# Engineering an antibody Fv against ribosomal protein YlxQ

The target was ribosomal protein YlxQ from unclassified Candidatus Cloacimonadota: MGSEEKYSHIINLMQFARKAGKMVSGTDACLRDLRNNNLKLIIIAEDTSLKTVKRITDARNILESAVPIIRWGTQKELSSALGLPISGIFGIKDGQFAAKVLEYYSN

The starting Fv, with its heavy (H:) and light (L:) chains each numbered sequentially, was: VH: EVQLVESGGGLVQPGGSLRLSCAASGFSLSDAIIHWVRQAPGKGLEWVASIIPLVGTTYYADSVKGRFTISADTSKNTAYLQMNSLRAEDTAVYYCARDLPRIVDGNYFAYWGQGTLVTVSS VL: DIQMTQSPSSLSASVGDRVTITCRASQSIDIYLAWYQQKPGKAPKLLIYSASSLQSGVPSRFSGSRSGTDFTLTISSLQPEDFATYYCQQSVTGEPIKITFGQGTKVEIK

Modelled complex:
């Protein structure tokens, strides 16, 4: 069980990123933005299928990308909070948002 | 109860500067997106600037970019609008507003202050 | 940039009338549209967000709808407190925050 404060802050950051046009969702969209060097963080819901996780991790390895990946939340929780169709993969396109998410994630 | 209170308006000469304040209560600025919207006398609403205080990201309307700076001090729970190189067309009532929390499909101004008047006149 | 065109600029109506105000976007904005009410000397008040969602505390006689790039605010039975100016507002997602209002529609007592 994670901290209620940590959960709220990460959800708020993701919602703010969505409102600011700094978020993408879905495997194909995240792969495209990863290839184009547009991502600063990838968030993979903890219940995302291993096949889908492998697509992302394989792509990062092939591209030799340093973009961090965290495992956090569930597909339902994240998709609902973001007002999006069910997805297990989310990308943050802005370094300030990414740094703040990582700060709360690590605590 | 969410409240936003603007202050710092007044009379200023063209080319002058003025700093507006937006004191927030009933919520933390770290949990919000804050906007400035202005209304010239007898005219409609015009969005001016936005800030996401938690990360410091800012956005500006083209009409004020380079002249106005939005900022926030989360320790004082207060947002600011620094207005430089003021022009007659900047004369307006300036409102601060909070974006609707928890709704992510757009930016909507759910809570407003009562506004502060800025008059730019020689 | 997306322009929002409201019509009419003003209208006169009686208490009990059904009032319809429209707002047209210059390009697709999906459902990312809000309606505000403003009375003289007061700040605007959010009525409708996401084209058709009623804000908390707003009477159910207010409703919003969308057809393509045309958006409608309807007041089913006008009340004395509804005489005000109404604004639509778009908010584009997927880009930096950039916000545009319509020019307003003044609803006056007949």
């Amino acid at each position: 069980m994670g901290s209620e404060e940590k959960y709220s802050h990460i959800i708020n950051l993701m919602q703010f990123a969505r409102k600011a046009g700094k978020m993408v969702s879905g495997t194909d969209a995240c792969l495209r933005d990863l290839r184009n060097n547009n991502l600063k963080l990838i968030i993979i819901a903890e219940d995302t299928s291993l096949k889908t996780v492998k697509r992302i991790t394989d792509a990062r390895n092939i591209l030799e990308s340093a973009v961090p990946i965290i495992r956090w939340g569930t597909q339902k929780e994240l998709s609902s909070a973001l007002g999006l169709p069910i997805s297990g993969i989310f990308g943050i396109k802005d370094g300030q948002f990414a740094a703040k998410v990582l700060e709360y994630y690590s605590n | 109860e969410v409240q936003l209170v603007e202050s710092g308006g007044g009379l200023v000469q063209p080319g002058g500067s003025l700093r507006l304040s937006c004191a927030a209560s009933g919520f933390s600025l770290s949990d919000a997106i804050i906007h400035w919207v202005r209304q010239a006398p007898g005219k409609g609403l015009e969005w001016v600037a936005s800030i996401i205080p938690l990360v410091g990201t800012t956005y500006y309307a083209d009409s004020v970019k380079g002249r106005f700076t939005i900022s926030a001090d989360t320790s004082k729970n207060t947002a600011y609008l620094q207005m430089n190189s003021l022009r007659a067309e900047d004369t307006a009532v300036y409102y601060c507003a909070r974006d609707l929390p928890r709704i992510v499909d757009g930016n909507y101004f759910a809570y407003w202050g009562q506004g502060t008047l800025v008059t730019v006149s020689s | 940039d997306i322009q929002m065109t409201q019509s009419p600029s003003s209208l006169s109506a009686s208490v009990g009338d059904r009032v319809t105000i429209t707002c047209r976007a210059s390009q697709s904005i999906d459902i990312y549209l809000a309606w505000y009410q403003q009375k003289p000397g007061k700040a605007p008040k959010l009525l409708i967000y996401s084209a058709s969602s009623l804000q908390s505390g707003v009477p159910s006689r207010f409703s919003g709808s969308r057809s393509g790039t045309d958006f409608t605010l309807t007041i089913s039975s006008l009340q004395p407190e509804d005489f005000a100016t109404y604004y639509c507002q778009q908010s584009v997602t997927g880009e930096p925050i950039k916000i545009t209002f319509g020019q307003g529609t003044k609803v006056e007592i007949k």

No measurements enter this account; every structure and every effect on binding was predicted.

## The heavy-chain loops around target F16 and K19

Round 1 combined H:T57I, H:D105T and H:G106D. The original residues made only glancing contacts, H:T57 with target Q96 and F97, H:D105 with R18, and H:G106 with K19. The model indicated greatly impaired binding, so the starting design remained the incumbent. No reliable pose emerged, and the loss could not be assigned to any one swap.

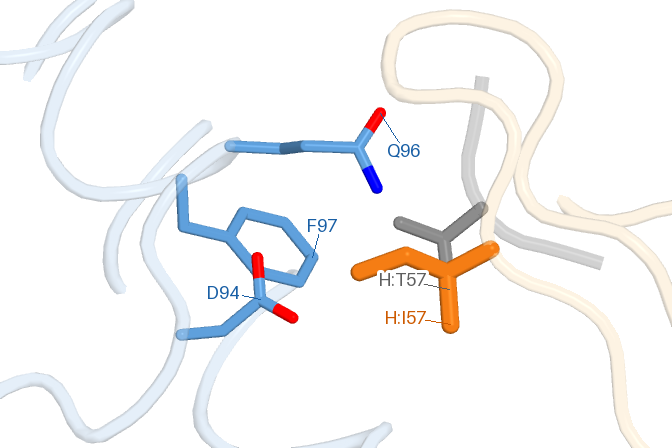
H:T57I is shown beside target D94, Q96 and F97, with the old side chain gray, the new one orange and the target residues blue. The close-ups each come from a single predicted structure, whose polar contacts are dashed; the text counts only contacts that most of the models share.

Round 2 made H:S30Y, H:I52V, H:L100E and H:V104I. H:S30 had grazed target F16, H:I52 had rested against F16 and F97, H:L100 had formed a backbone hydrogen bond with K19, and H:V104 had contacted Q15, R18 and L82. The variant was predicted to be affinity-lowering. Its placement was uncertain, although reshaping two aliphatic contacts at once may have spoiled the fit.

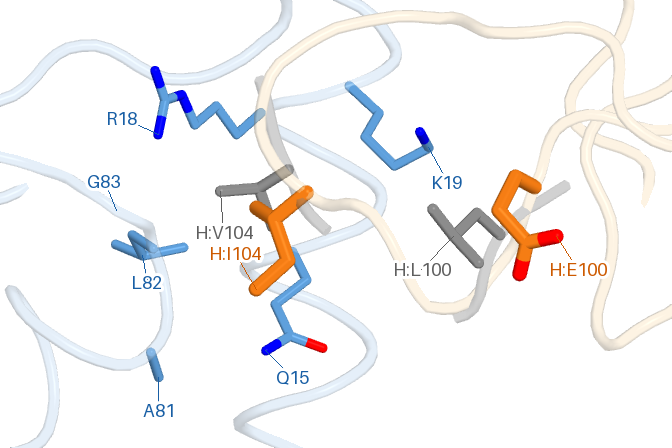
H:V104I and H:L100E appear with target Q15, R18, K19 and L82.

Round 3 introduced H:I33H, H:T57D, H:D105N and L:G94A. H:I33 had packed against target F16 and K19, while the other three had only brushed Q96 and F97, R18, and G21, respectively. Following these swaps, the modelled complex showed much weaker binding. It had no dependable geometry, but a polar histidine plausibly suited the F16 ring less well than isoleucine did.

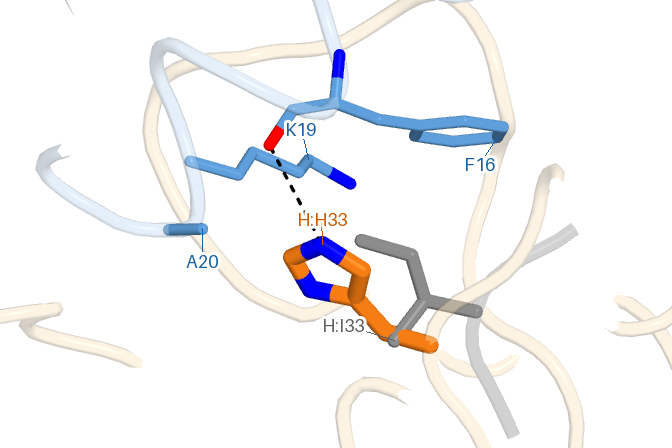
H:I33H is shown with target F16, K19 and A20.

Round 4 tested H:D31K, H:I33G, H:I103L and L:I97V. H:D31 had lightly touched target N12 and F16, and H:I33 had lain against F16 and K19. H:I103 had made a backbone hydrogen bond to K19, and L:I97 had covered A20. The calculation returned severely impaired binding, with no trustworthy pose. Removing the H:I33 side chain may have left a cavity, though that swap was not isolated.

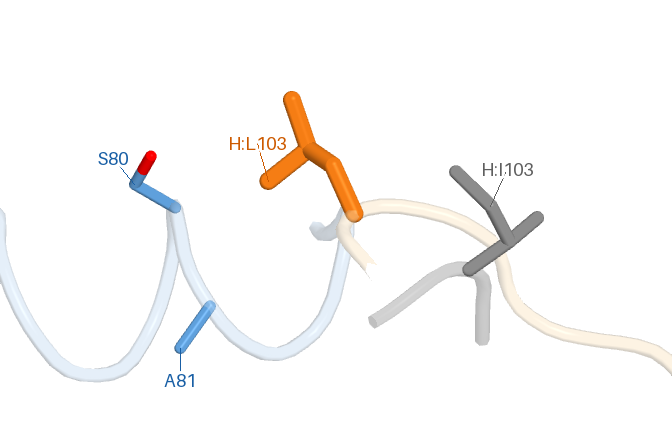
H:I103L appears near target S80 and A81, with the variant superimposed on the earlier design's pose.

Round 5 combined H:I33R, H:T57L and H:V104G. These replaced the isoleucine on target F16 and K19, the threonine skimming Q96 and F97, and the valine against Q15, R18 and L82. The variant was computed to be strongly affinity-lowering and could not be placed with confidence. Arginine might have been repelled by target K19, while glycine offered no side chain for packing.

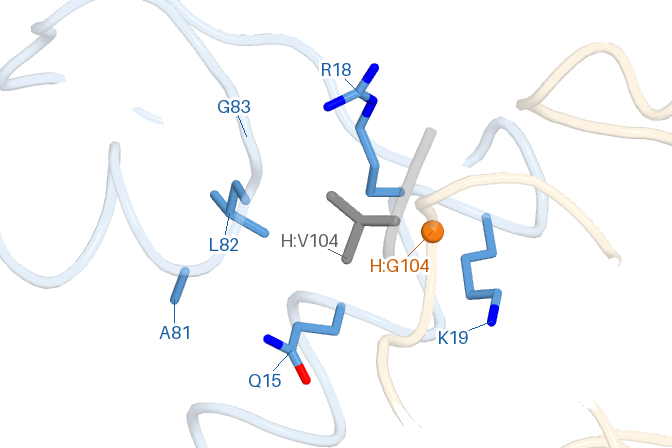
H:V104G, overlaid on the earlier design's pose, is shown with target Q15, R18, K19 and L82.

Round 6 made the single swap H:I52T, where isoleucine had contacted target F16 and F97. After this swap, the complex showed weaker predicted binding. Its contacts could not be established, but threonine is smaller and carries a hydroxyl, so the result suggested that the two aromatic rings preferred a nonpolar neighbor.

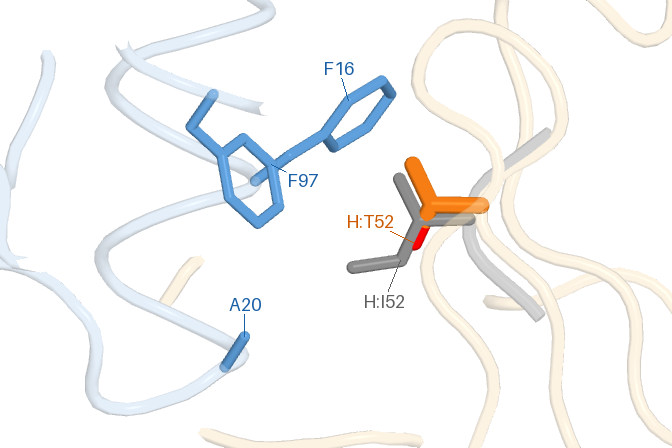
H:I52T is shown beside target F16, A20 and F97.

## CDR-H2, CDR-H3 and CDR-L3

Round 7 brought together H:A32S, H:L54M and L:T93I. H:A32 had grazed target F16, H:L54 had packed against L13, and L:T93 had lacked a persistent contact. The model indicated greatly improved binding, and this variant became the incumbent.

H:M54 reached target H9 and F16 as well as L13, L:I93 settled against R18 and K19, and H:S32 still only grazed F16. Elsewhere, H:T57 gained a hydrogen bond to target Q96, and H:P101 came to rest on Q15 and F16. The flexible methionine probably followed the helical surface more closely, and isoleucine may have covered the aliphatic stems of the two basic residues. Their separate contributions remained unknown.

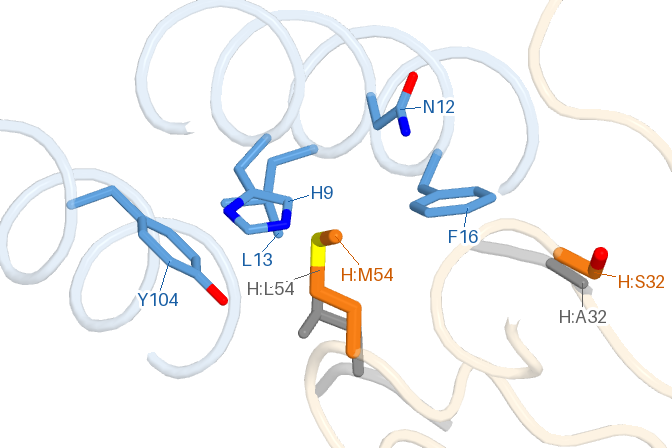
H:L54M and H:A32S appear with target H9, N12, L13, F16 and Y104.

Round 8 applied H:I52A, H:G56E, H:P101K and L:E95Y. H:I52 had contacted target F16 and F97, H:P101 had contacted Q15 and F16, and H:G56 had no regular partner. L:E95 had packed against target K22 and formed a salt bridge with it, close to the like-charged D94. The variant was predicted to be strongly affinity-lowering, and its pose was unresolved. Lost hydrophobic packing and the missing salt bridge were both plausible causes.

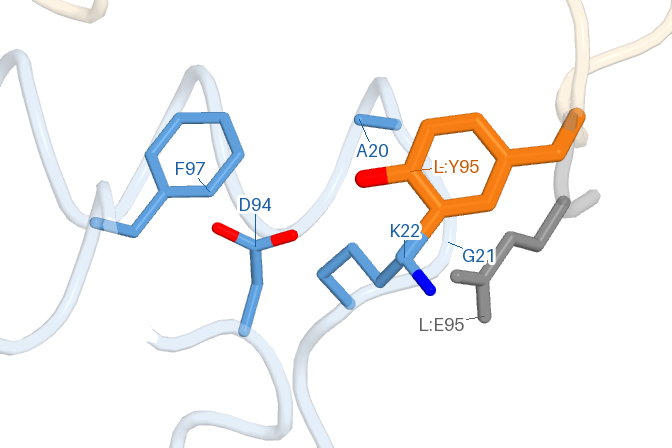
L:E95Y is shown with target A20, G21, K22, D94 and F97.

Round 9 made H:M54V, H:T57Y, H:Y59D and H:P101Y. H:M54 had spanned target H9, L13 and F16, and H:T57 had hydrogen-bonded to Q96. H:Y59 had skimmed A20 and K22, and H:P101 had rested on Q15 and F16. Following the swaps, the modelled complex showed impaired binding.

H:V54 kept only target F16, H:D59 and H:Y101 made no lasting contact, and H:L100 lost its backbone bond to K19. These losses apparently outweighed the gains: H:Y57 packed against target A20, K22, D94 and F97, H:V104 made a backbone bond to R18, and L:E95 paired with K93.

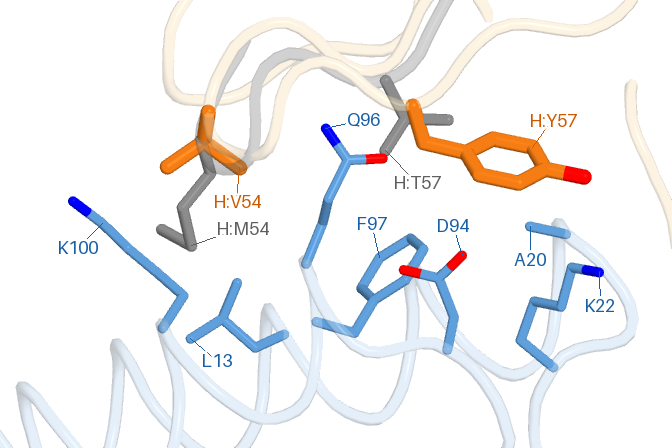
H:M54V and H:T57Y appear with target L13, A20, K22, D94, Q96 and F97.

Round 10 combined H:T57Y, H:L100D and H:P101V. The old residues had supplied, respectively, a hydrogen bond to target Q96, a backbone bond to K19, and packing against Q15 and F16. The model's output was impaired binding.

H:Y57 hydrogen-bonded to target D94 and packed against it, Q96 and F97. H:D100 kept the backbone bond, and H:V101 covered N12, Q15 and F16. H:M54 and H:V104 also gained contacts, while H:N107 lost its packing against target K19. The contacts did not clearly explain the decline.

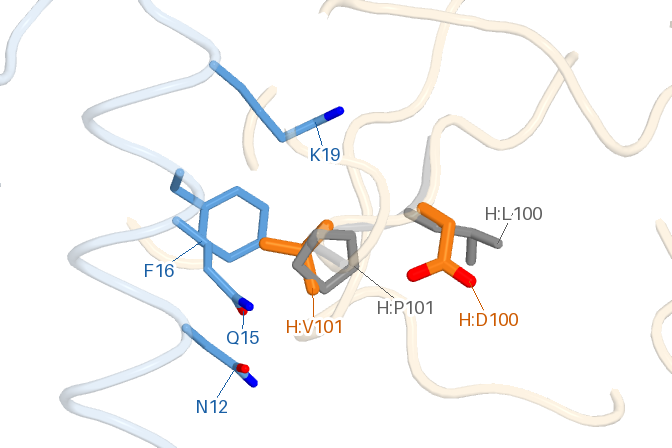
H:P101V and H:L100D are shown with target N12, Q15, F16 and K19.

## CDR-H1 and the target's first helix

Round 11 tested H:S30L alone, replacing a serine that had just reached target F16. The variant was predicted to be affinity-enhancing and became the incumbent. Leucine touched F16 just as lightly, and H:T57 lost its hydrogen bond to target Q96, so the contacts left the gain unexplained.

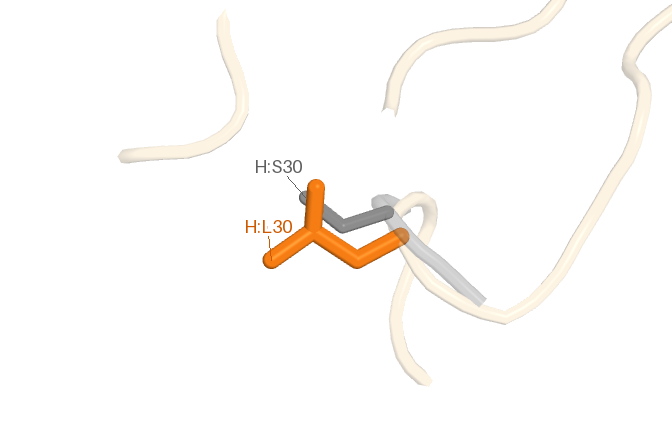
H:S30L is shown with no target residue near enough to be drawn.

Round 12 made H:D31Q, at an aspartate that hydrogen-bonded to target N12 in the incumbent. Following this swap, the complex showed much weaker computed binding. Glutamine merely brushed N12 and F16, suggesting that the lost hydrogen bond had mattered.

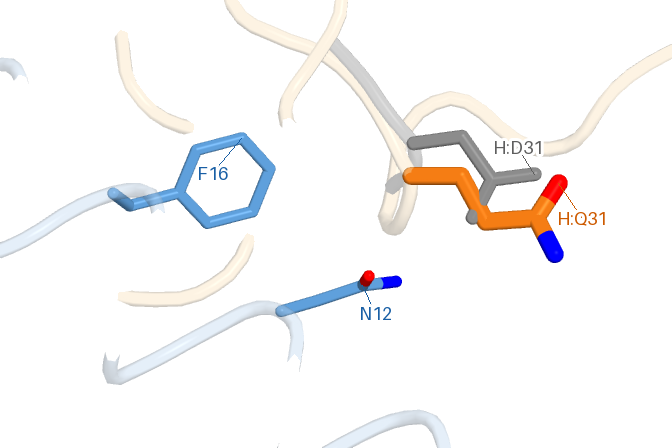
H:D31Q appears beside target N12 and F16.

Round 13 combined H:D31Q with H:L100D, L:S53K and L:G94K. H:D31 had hydrogen-bonded to target N12, and H:L100 had made a backbone bond to K19. L:S53 had no stable contact, and L:G94 had grazed A20 and G21. The model indicated improved binding, and all four swaps passed into the incumbent.

This time H:Q31 hydrogen-bonded to target S8 and N12 and packed against H9 and N12, while H:M54 reached Y104. H:D100 retained the backbone bond, and neither lysine added a contact. Since H:D31Q alone had been unfavorable, its companions may have repositioned the glutamine, or the new aspartate may have complemented the basic surface around target K19. The responsible swap could not be singled out.

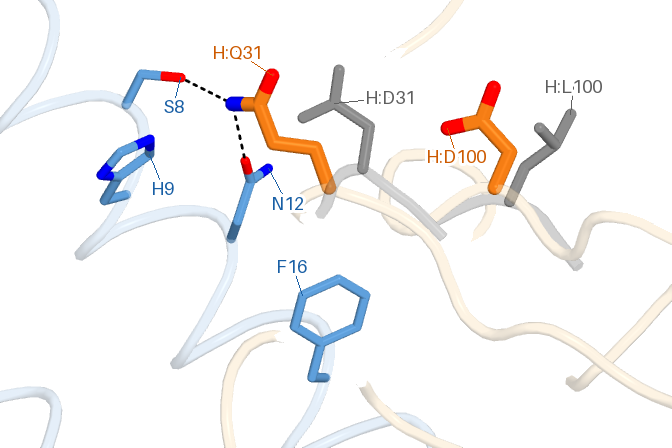
H:D31Q and H:L100D are shown with target S8, H9, N12 and F16.

Round 14 introduced H:S32L, where serine had made only slight contact with target F16. The variant was computed to be strongly affinity-lowering. Leucine gained no further contact, and neighboring H:Q31 lost both hydrogen bonds and its packing against target H9. The bulkier side chain probably displaced the loop.

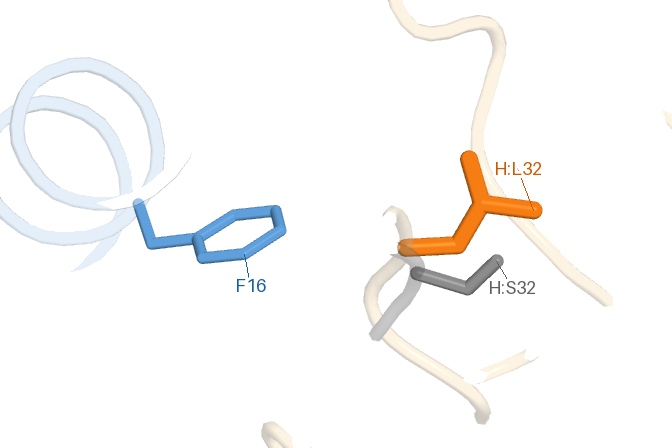
H:S32L appears beside target F16.

Round 15 tested H:Q31Y, replacing the glutamine that had bonded to target S8 and N12 and lain against H9 and N12. After the swap, the modelled complex showed greatly impaired binding. Tyrosine hydrogen-bonded to and packed against H9 alone. L:I93 gained packing against target K19, but H:M54 lost Y104. The rigid ring seemingly could not replace an amide that served two polar partners.

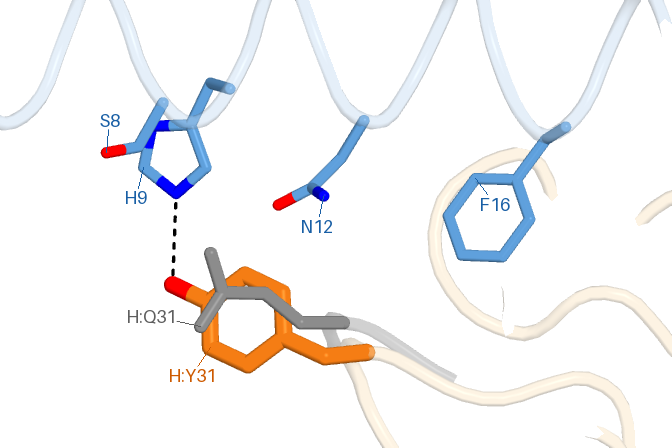
H:Q31Y is shown with target S8, H9, N12 and F16.

## The whole interface

The best design was the incumbent from round 13, predicted to bind far better than the start. It carried H:S30L, H:D31Q, H:A32S, H:L54M, H:L100D, L:S53K, L:T93I and L:G94K.

Its sequence was: VH: EVQLVESGGGLVQPGGSLRLSCAASGFSLLQSIIHWVRQAPGKGLEWVASIIPMVGTTYYADSVKGRFTISADTSKNTAYLQMNSLRAEDTAVYYCARDDPRIVDGNYFAYWGQGTLVTVSS VL: DIQMTQSPSSLSASVGDRVTITCRASQSIDIYLAWYQQKPGKAPKLLIYSASKLQSGVPSRFSGSRSGTDFTLTISSLQPEDFATYYCQQSVIKEPIKITFGQGTKVEIK

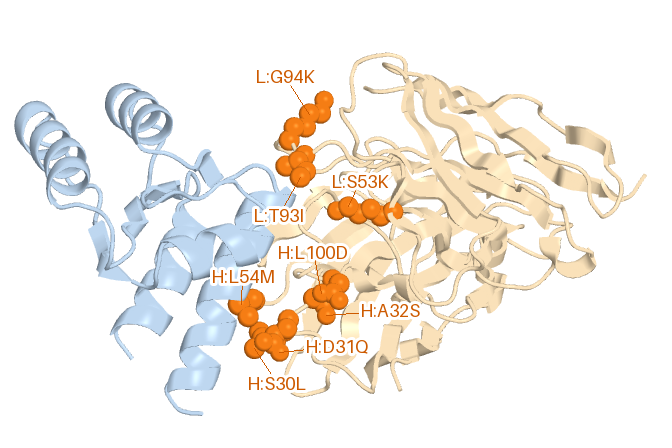
The final complex is shown with the target pale blue, the binder pale orange and the side chains that differ from the start as orange spheres.

The predictions favored a nonpolar cradle for target F16, formed by H:I33, H:I52, H:M54 and H:P101, with the long methionine extending to H9, N12, L13 and Y104. Aliphatic residues flanked it: H:V55 on target Q96 and F97, H:V104 on Q15 and L82, and L:I97 on A20.

The favored design also paired the target's lysines with acids, K19 with H:D99 and K22 with L:E95. Target K19 was further held by backbone-mediated hydrogen bonds with H:D100, H:I103, H:G106 and H:N107. In CDR-H1, the predictions preferred leucine at H:30, a small residue at H:32, and a polar side chain at H:31 that hydrogen-bonded to target N12, which glutamine achieved only alongside other swaps.

Single swaps argued against threonine at H:52, leucine at H:32 and tyrosine at H:31. Combined swaps argued, less decisively, against replacing H:I33, H:T57, H:P101, H:V104 or L:E95, and extra contacts from a tyrosine at H:57 were not enough to improve predicted binding.